A binder for this site on the putative U6 snRNA-associated Sm-like protein of Hamiltosporidium faced a problem of mixed chemistry. The surface consisted largely of strands on which acidic, basic and amide side chains lay among nonpolar ones, so covering it meant burying hydrocarbon while finding partners for polar groups that lost their water. All structures and binding effects described here were computed, and none was measured.

The target sequence was: MYPLTLIRISKGKNIEVELKNNDIYEGQLIECDLLMNMHLSTVVVKSLSKDPYFLEDCFLKGSVIKFVKLKENAMNKQEILEKRSQKNKVK

The starting nanobody was: QVQLQESGGGLVQPGGSLRLSCAASGFTFSSANARWYRQAPGEEREFVAFIFKDGSLTNYADSVKGRFTISRDNGKNTLYLQMNSLKPEDTAVYFCVAGRLGGSPSWGQGTQVTVSS

Modelled complex:
Amino acid sequence: MYPLTLIRISKGKNIEVELKNNDIYEGQLIECDLLMNMHLSTVVVKSLSKDPYFLEDCFLKGSVIKFVKLKENAMNKQEILEKRSQKNKVK
Amino acid sequence: QVQLQESGGGLVQPGGSLRLSCAASGFTFSSANARWYRQAPGEEREFVAFIFKDGSLTNYADSVKGRFTISRDNGKNTLYLQMNSLKPEDTAVYFCVAGRLGGSPSWGQGTQVTVSS
């Protein structure tokens, strides 16, 4: 699990967000506030119960987010932070 | 080095057609979602079309639905925009945009499309 600060520095990058209902949102992080409310753009929603679909913009309340998945490019900064702190959780 | 190079723009009469191409290099294009934006003089950039990395999902701005078709050939690292029934309102610089999960989107330099009667 990432600290909120690491998520917020991924602004502008494509990220993956899994919601508590298990839907997966893949899109560009436009903004993330201190309550983990997020604005994503160009989002593909992957649902277990429906075919995938597209949203030009979506706004997610932090309260519905289960976890955030950052990939290799954002991981460079995350890897640096993890090396400076203990490492037993990532992703 | 990541590069996106658009081509295929030009001057065309209303009702005409153009096909834009975007050649991608310096990254694994088949892992990147891709899209087209356009920008008319004095206006903000406007979303045009989106295509998922494997080609299985597309979406269009309402203003171009039924007239434009986005496609990709991952074997050739190329993104396409087929533009039919062109209108003067479609006049703009068209940008190719692509980005992999975990990366920032890369932008091409743009290609001018001018639709003039």

Residues were numbered sequentially along each chain, not by an antibody scheme. In the starting model, the binder's CDR3 formed backbone hydrogen bonds with target N14, CDR1 supplied polar contacts, and CDR2 and framework residues covered target V44 and F54. Each round applied one or more swaps to the best design so far.

Round 1 combined G102N and P105Y in CDR3, and the variant was predicted to bind far worse. Binder G102 had paired backbone to backbone with target N14, and P105 had rested against target Q28. The variant could not be placed reliably, so its contacts were unknown and neither swap could be blamed alone. Both were discarded.

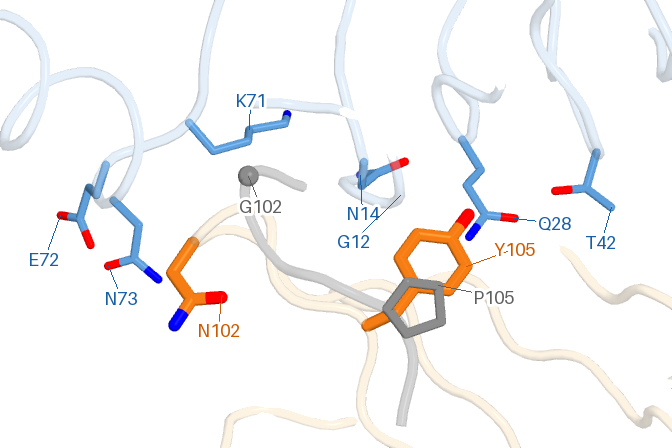
G102N and P105Y are shown near target N14, Q28 and K71, with old side chains in gray, new ones in orange and target residues in blue. These views use one predicted model apiece and draw its polar contacts as dashes; the discussion ignores those that don't recur across predictions.

In round 2, L101A in CDR3 gave a far poorer predicted binder. The leucine had lain against target I15, E16 and K71, whereas the alanine variant yielded no trustworthy binding geometry. A methyl group probably could not cover the same surface, and leucine was retained.

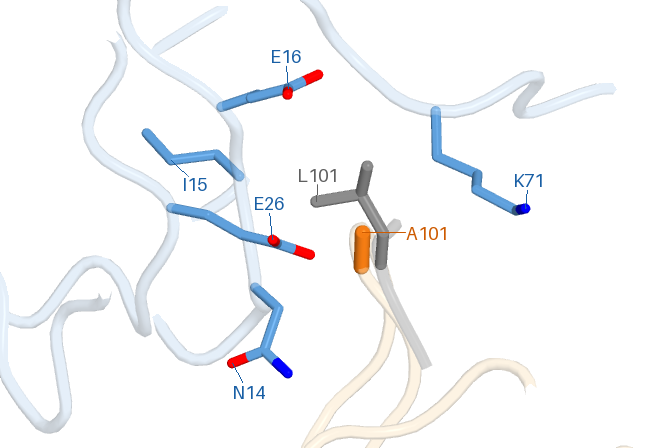
L101A is shown beside target I15, E16 and K71.

With S104R in round 3, the nanobody was predicted to bind better. This CDR3 serine had only grazed target G12 and K13. Arginine lay along K13 and hydrogen-bonded to the backbone of target K11, which apparently outweighed the cost of bringing two positive charges together. Nearby, binder G99 gained a backbone hydrogen bond to target N14 while G103 lost one. The swap was carried forward.

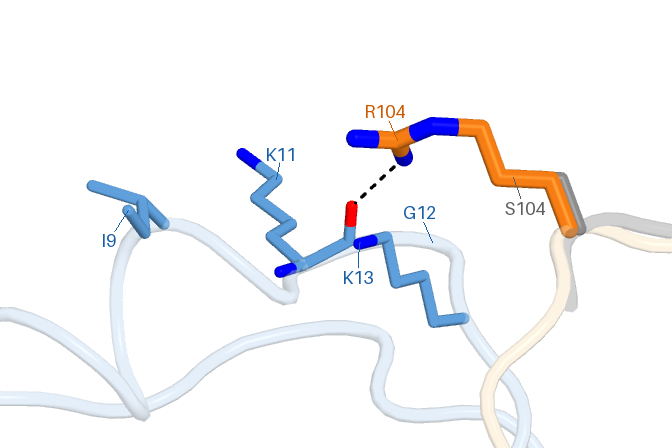
S104R is shown with target K11, G12 and K13.

Round 4 tested S31N in CDR1, which left predicted binding about the same. Neither residue made a lasting contact with the target, consistent with a position outside the interface, and serine stayed.

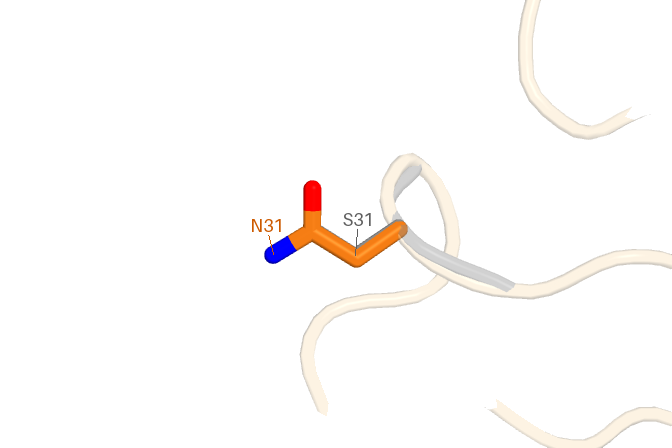
S31N is shown with the old binder laid onto the new pose and no target residue close enough to draw.

R104Y, in round 5, produced a comparable predicted binder. Tyrosine gave up the hydrogen bond to target K11 but lay against G12 and K13 without a like charge, and the backbone bond to target N14 shifted from binder G99 back to G103. This suggested that surface contact mattered more here than a positive charge. Arginine was kept.

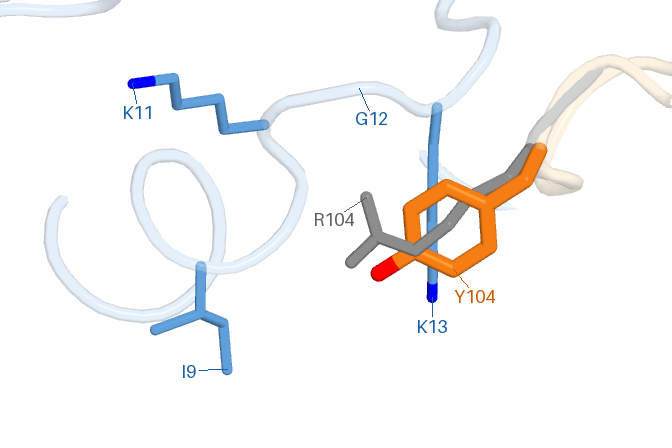
R104Y is shown with target K11, G12 and K13.

Round 6 introduced N33K in CDR1, and the design was predicted to bind worse. Asparagine had hydrogen-bonded to target E26. Lysine instead reached target N14 and the backbones of E26 and T42, forming no salt bridge with the glutamate, and binder G99 lost its bond to N14. The longer, charged side chain may have fitted this spot less well than a compact amide, and it was not adopted.

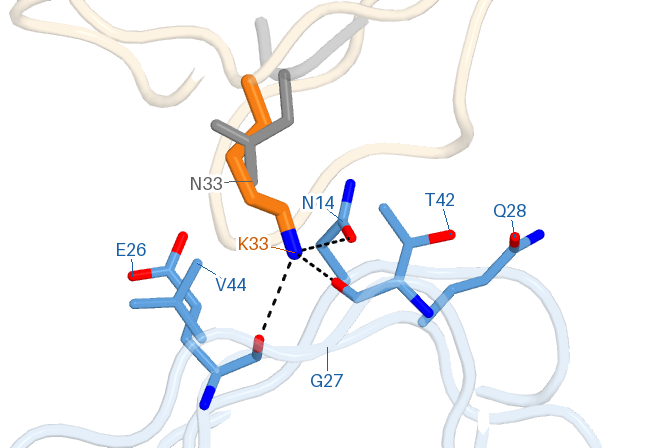
N33K is shown among target N14, E26 and T42.

In round 7, the CDR2 swap F52Y made a better predicted binder. Both rings sat against target V44, so the contacts did not explain the gain. The added hydroxyl may have suited the polar surroundings of target E26 and K46. This variant became the best design so far.

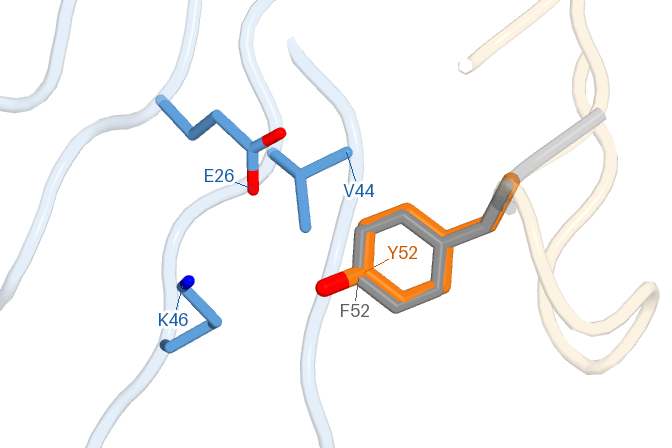
F52Y is shown near target E26, V44 and K46.

The R104M variant of round 8 was predicted to bind about as well as the best design so far. Like tyrosine, methionine leaned on target G12 and K13 without bonding to K11, and binder G103 again replaced G99 in a bond to target N14. Three chemically different large residues had thus performed alike, pointing to their shared reach to K13. Arginine remained.

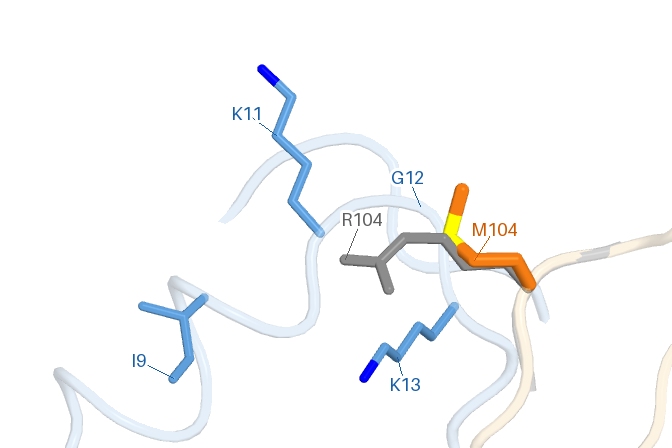
R104M is shown beside target K11, G12 and K13.

Round 9 paired K53R in CDR2 with R100I in CDR3, and the result was predicted to bind better. Binder K53 had had no stable partner, whereas arginine formed a salt bridge with target E26, despite the nearby positive charge of target K46. Position 100 kept its backbone bond to target N14. Binder L101 also gained contact with target N14 and E26 while leaving K69. The salt bridge was a plausible contributor, but the swaps were not tested separately. Both were carried forward.

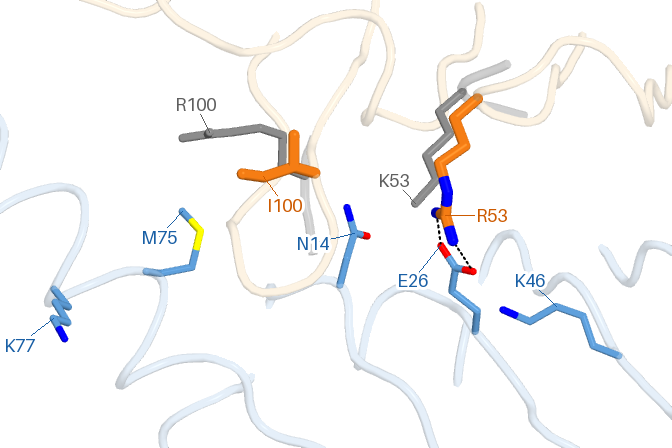
K53R and R100I are shown with target N14, E26, K46 and M75.

Together, R53S and R104T gave a poorer predicted binder in round 10. Serine lost the salt bridge to target E26, and threonine only brushed target G12 and K13, without the bond to K11. Binder L101 also lost touch with E26. Both shorter side chains seemed to lack the necessary reach, although their shares of the loss could not be separated. Neither was kept.

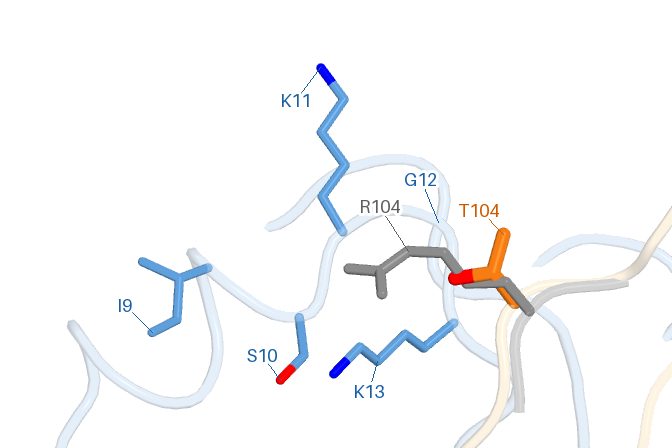
R104T is shown near target K11, G12 and K13.

After P105Q in round 11, the nanobody was predicted to bind far worse. Glutamine preserved the contact with target Q28 and added a hydrogen bond to N14, as did the backbone of binder G103. However, binder R35 lost its bond to Q28, and L101 withdrew from target N14 and E26. Proline restricts backbone rotation and may have held CDR3 in a shape that extra hydrogen bonds could not replace. It stayed in place.

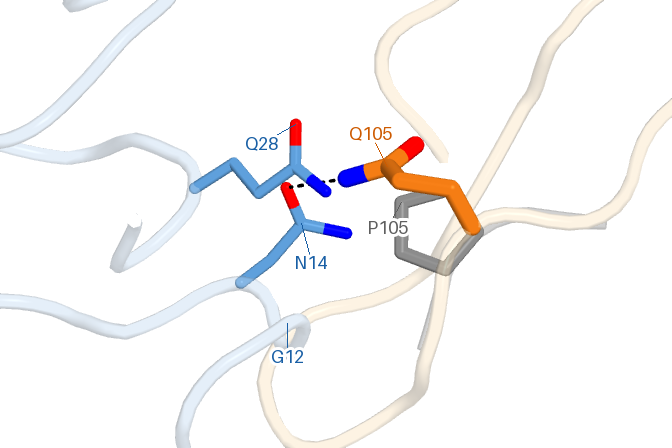
P105Q is shown with target G12, N14 and Q28.

Round 12 tested R53P, which yielded a far poorer predicted binder. The salt bridge to target E26 disappeared, and proline found no lasting contact. Serine had lost the same bridge with a smaller penalty, even alongside another swap, so proline probably also strained the CDR2 backbone. Arginine was retained.

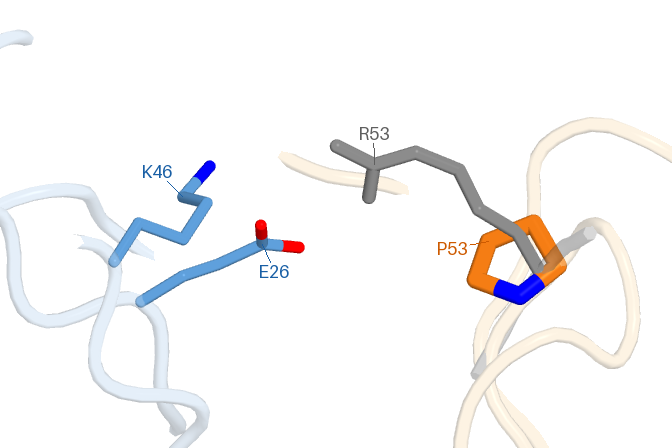
R53P is shown beside target E26 and K46.

In round 13, the design carrying F50S in CDR2 was predicted to bind far worse. The phenyl ring had spanned target T42, V44 and F54, while serine reached only F54. A new hydrogen bond from binder Y52 to target K46 apparently could not compensate for uncovering this largely nonpolar patch, and the swap was dropped.

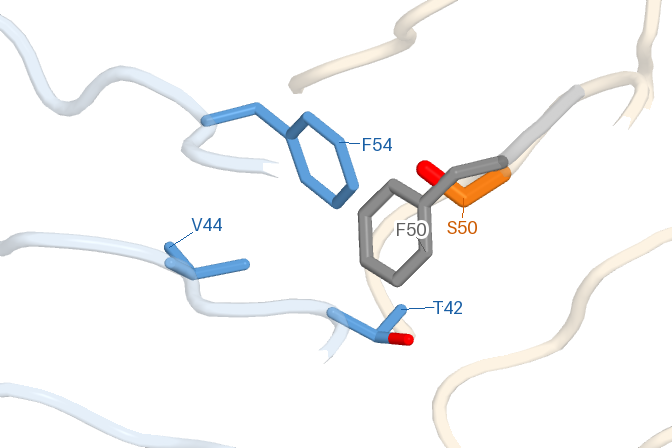
F50S is shown against target T42, V44 and F54.

Round 14 combined G103D and R104D, giving a poorer predicted binder. Binder D103 kept the backbone pairing with target N14 and added another backbone bond to it. D104 formed a salt bridge with target K13, but lost arginine's close packing there and its bond to K11. Binder L101 traded target N14 and E26 for K69. Lost packing, the cost of desolvating carboxylates or the loss of glycine's flexibility could each have offset the charge pairing. Both swaps were discarded.

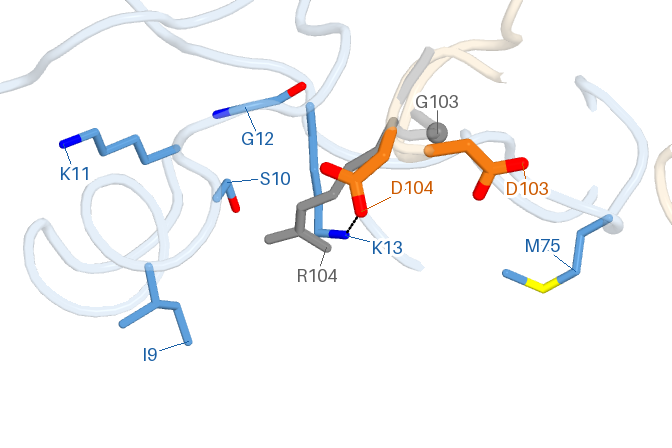
G103D and R104D are shown near target K11, G12, K13 and M75.

With Y52R in round 15, the nanobody was predicted to bind worse. In the best design so far, the tyrosine both rested on target V44 and hydrogen-bonded to E26. Arginine merely skimmed target V44, K46 and P52, while binder F50 lost contact with target T42, and L101 with target N14 and E26. An aromatic ring appeared to seat this region better than a flexible cation, and tyrosine was kept.

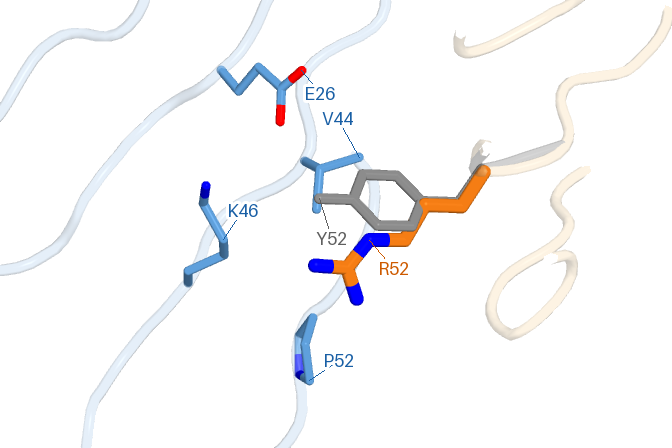
Y52R is shown among target E26, V44, K46 and P52.

The CDR1 swap R35K, in round 16, made no clear difference to predicted binding. Lysine reproduced arginine's hydrogen bonds to target Q28 and T42 and its close contact with T42, while binder R104 gained contact with target G12. Either long, basic donor seemed adequate, and arginine stayed.

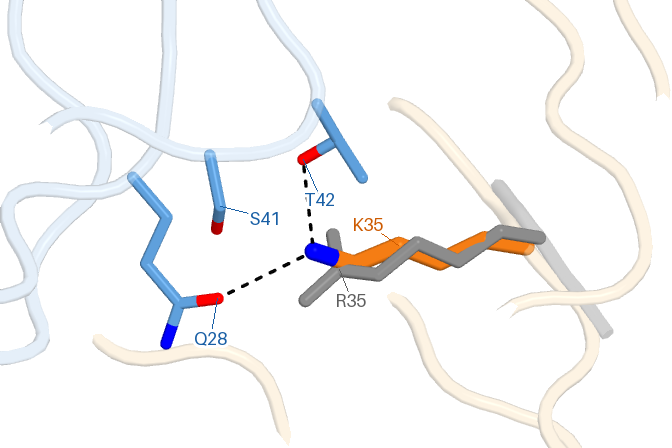
R35K is shown with target Q28, S41 and T42.

In round 17, I100L gave a similar predicted binder. Both residues bonded to target N14 through the backbone, which probably explained why side-chain branching mattered little. Binder L101 lost contact with target K71 without evident cost. Isoleucine was retained.

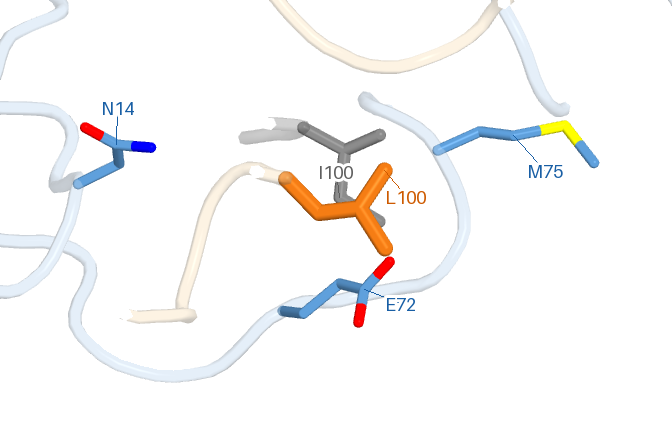
I100L is shown near target N14, E72 and M75.

The best design overall came from round 9 and carried F52Y, K53R, R100I and S104R. It was predicted to bind far better than the starting nanobody, although confidence in its modelled interface was only moderate.

Its sequence was: QVQLQESGGGLVQPGGSLRLSCAASGFTFSSANARWYRQAPGEEREFVAFIYRDGSLTNYADSVKGRFTISRDNGKNTLYLQMNSLKPEDTAVYFCVAGILGGRPSWGQGTQVTVSS

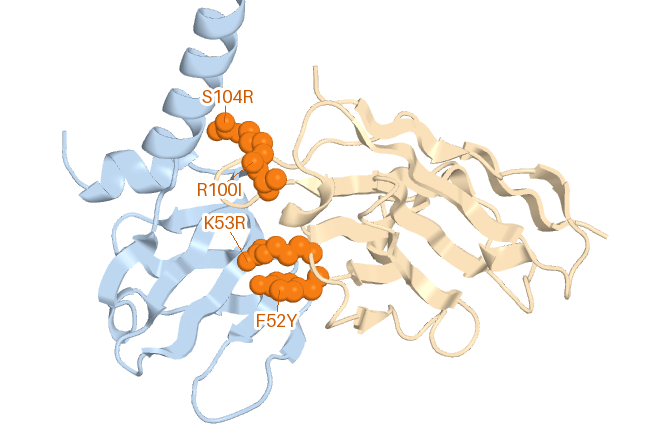
The whole final complex is shown with the target in pale blue, the binder in pale orange and side chains that differ from the start as orange spheres.

Taken together, the predictions favored a binder whose CDR3 backbone, from positions 99 to 103, hydrogen-bonded to target N14, with glycines retained at 102 and 103, although neither was changed alone. They favored leucine at 101 against target I15 and E16, proline at 105 against Q28, and a large side chain at 104 along K13, where arginine, tyrosine and methionine served similarly. Position 100 accepted isoleucine or leucine. In CDR2, they favored phenylalanine at 50 and tyrosine at 52 over the patch around target V44, with arginine at 53 reaching E26. In CDR1, asparagine was preferred to lysine at 33, and either arginine or lysine suited 35. Binder F47, L57 and N59 also contacted the target but were never varied. The predictions disfavored small residues at 50 and 101, arginine at 52, proline at 53, glutamine at 105 and paired aspartates at 103 and 104, even where such swaps brought a new hydrogen bond or salt bridge.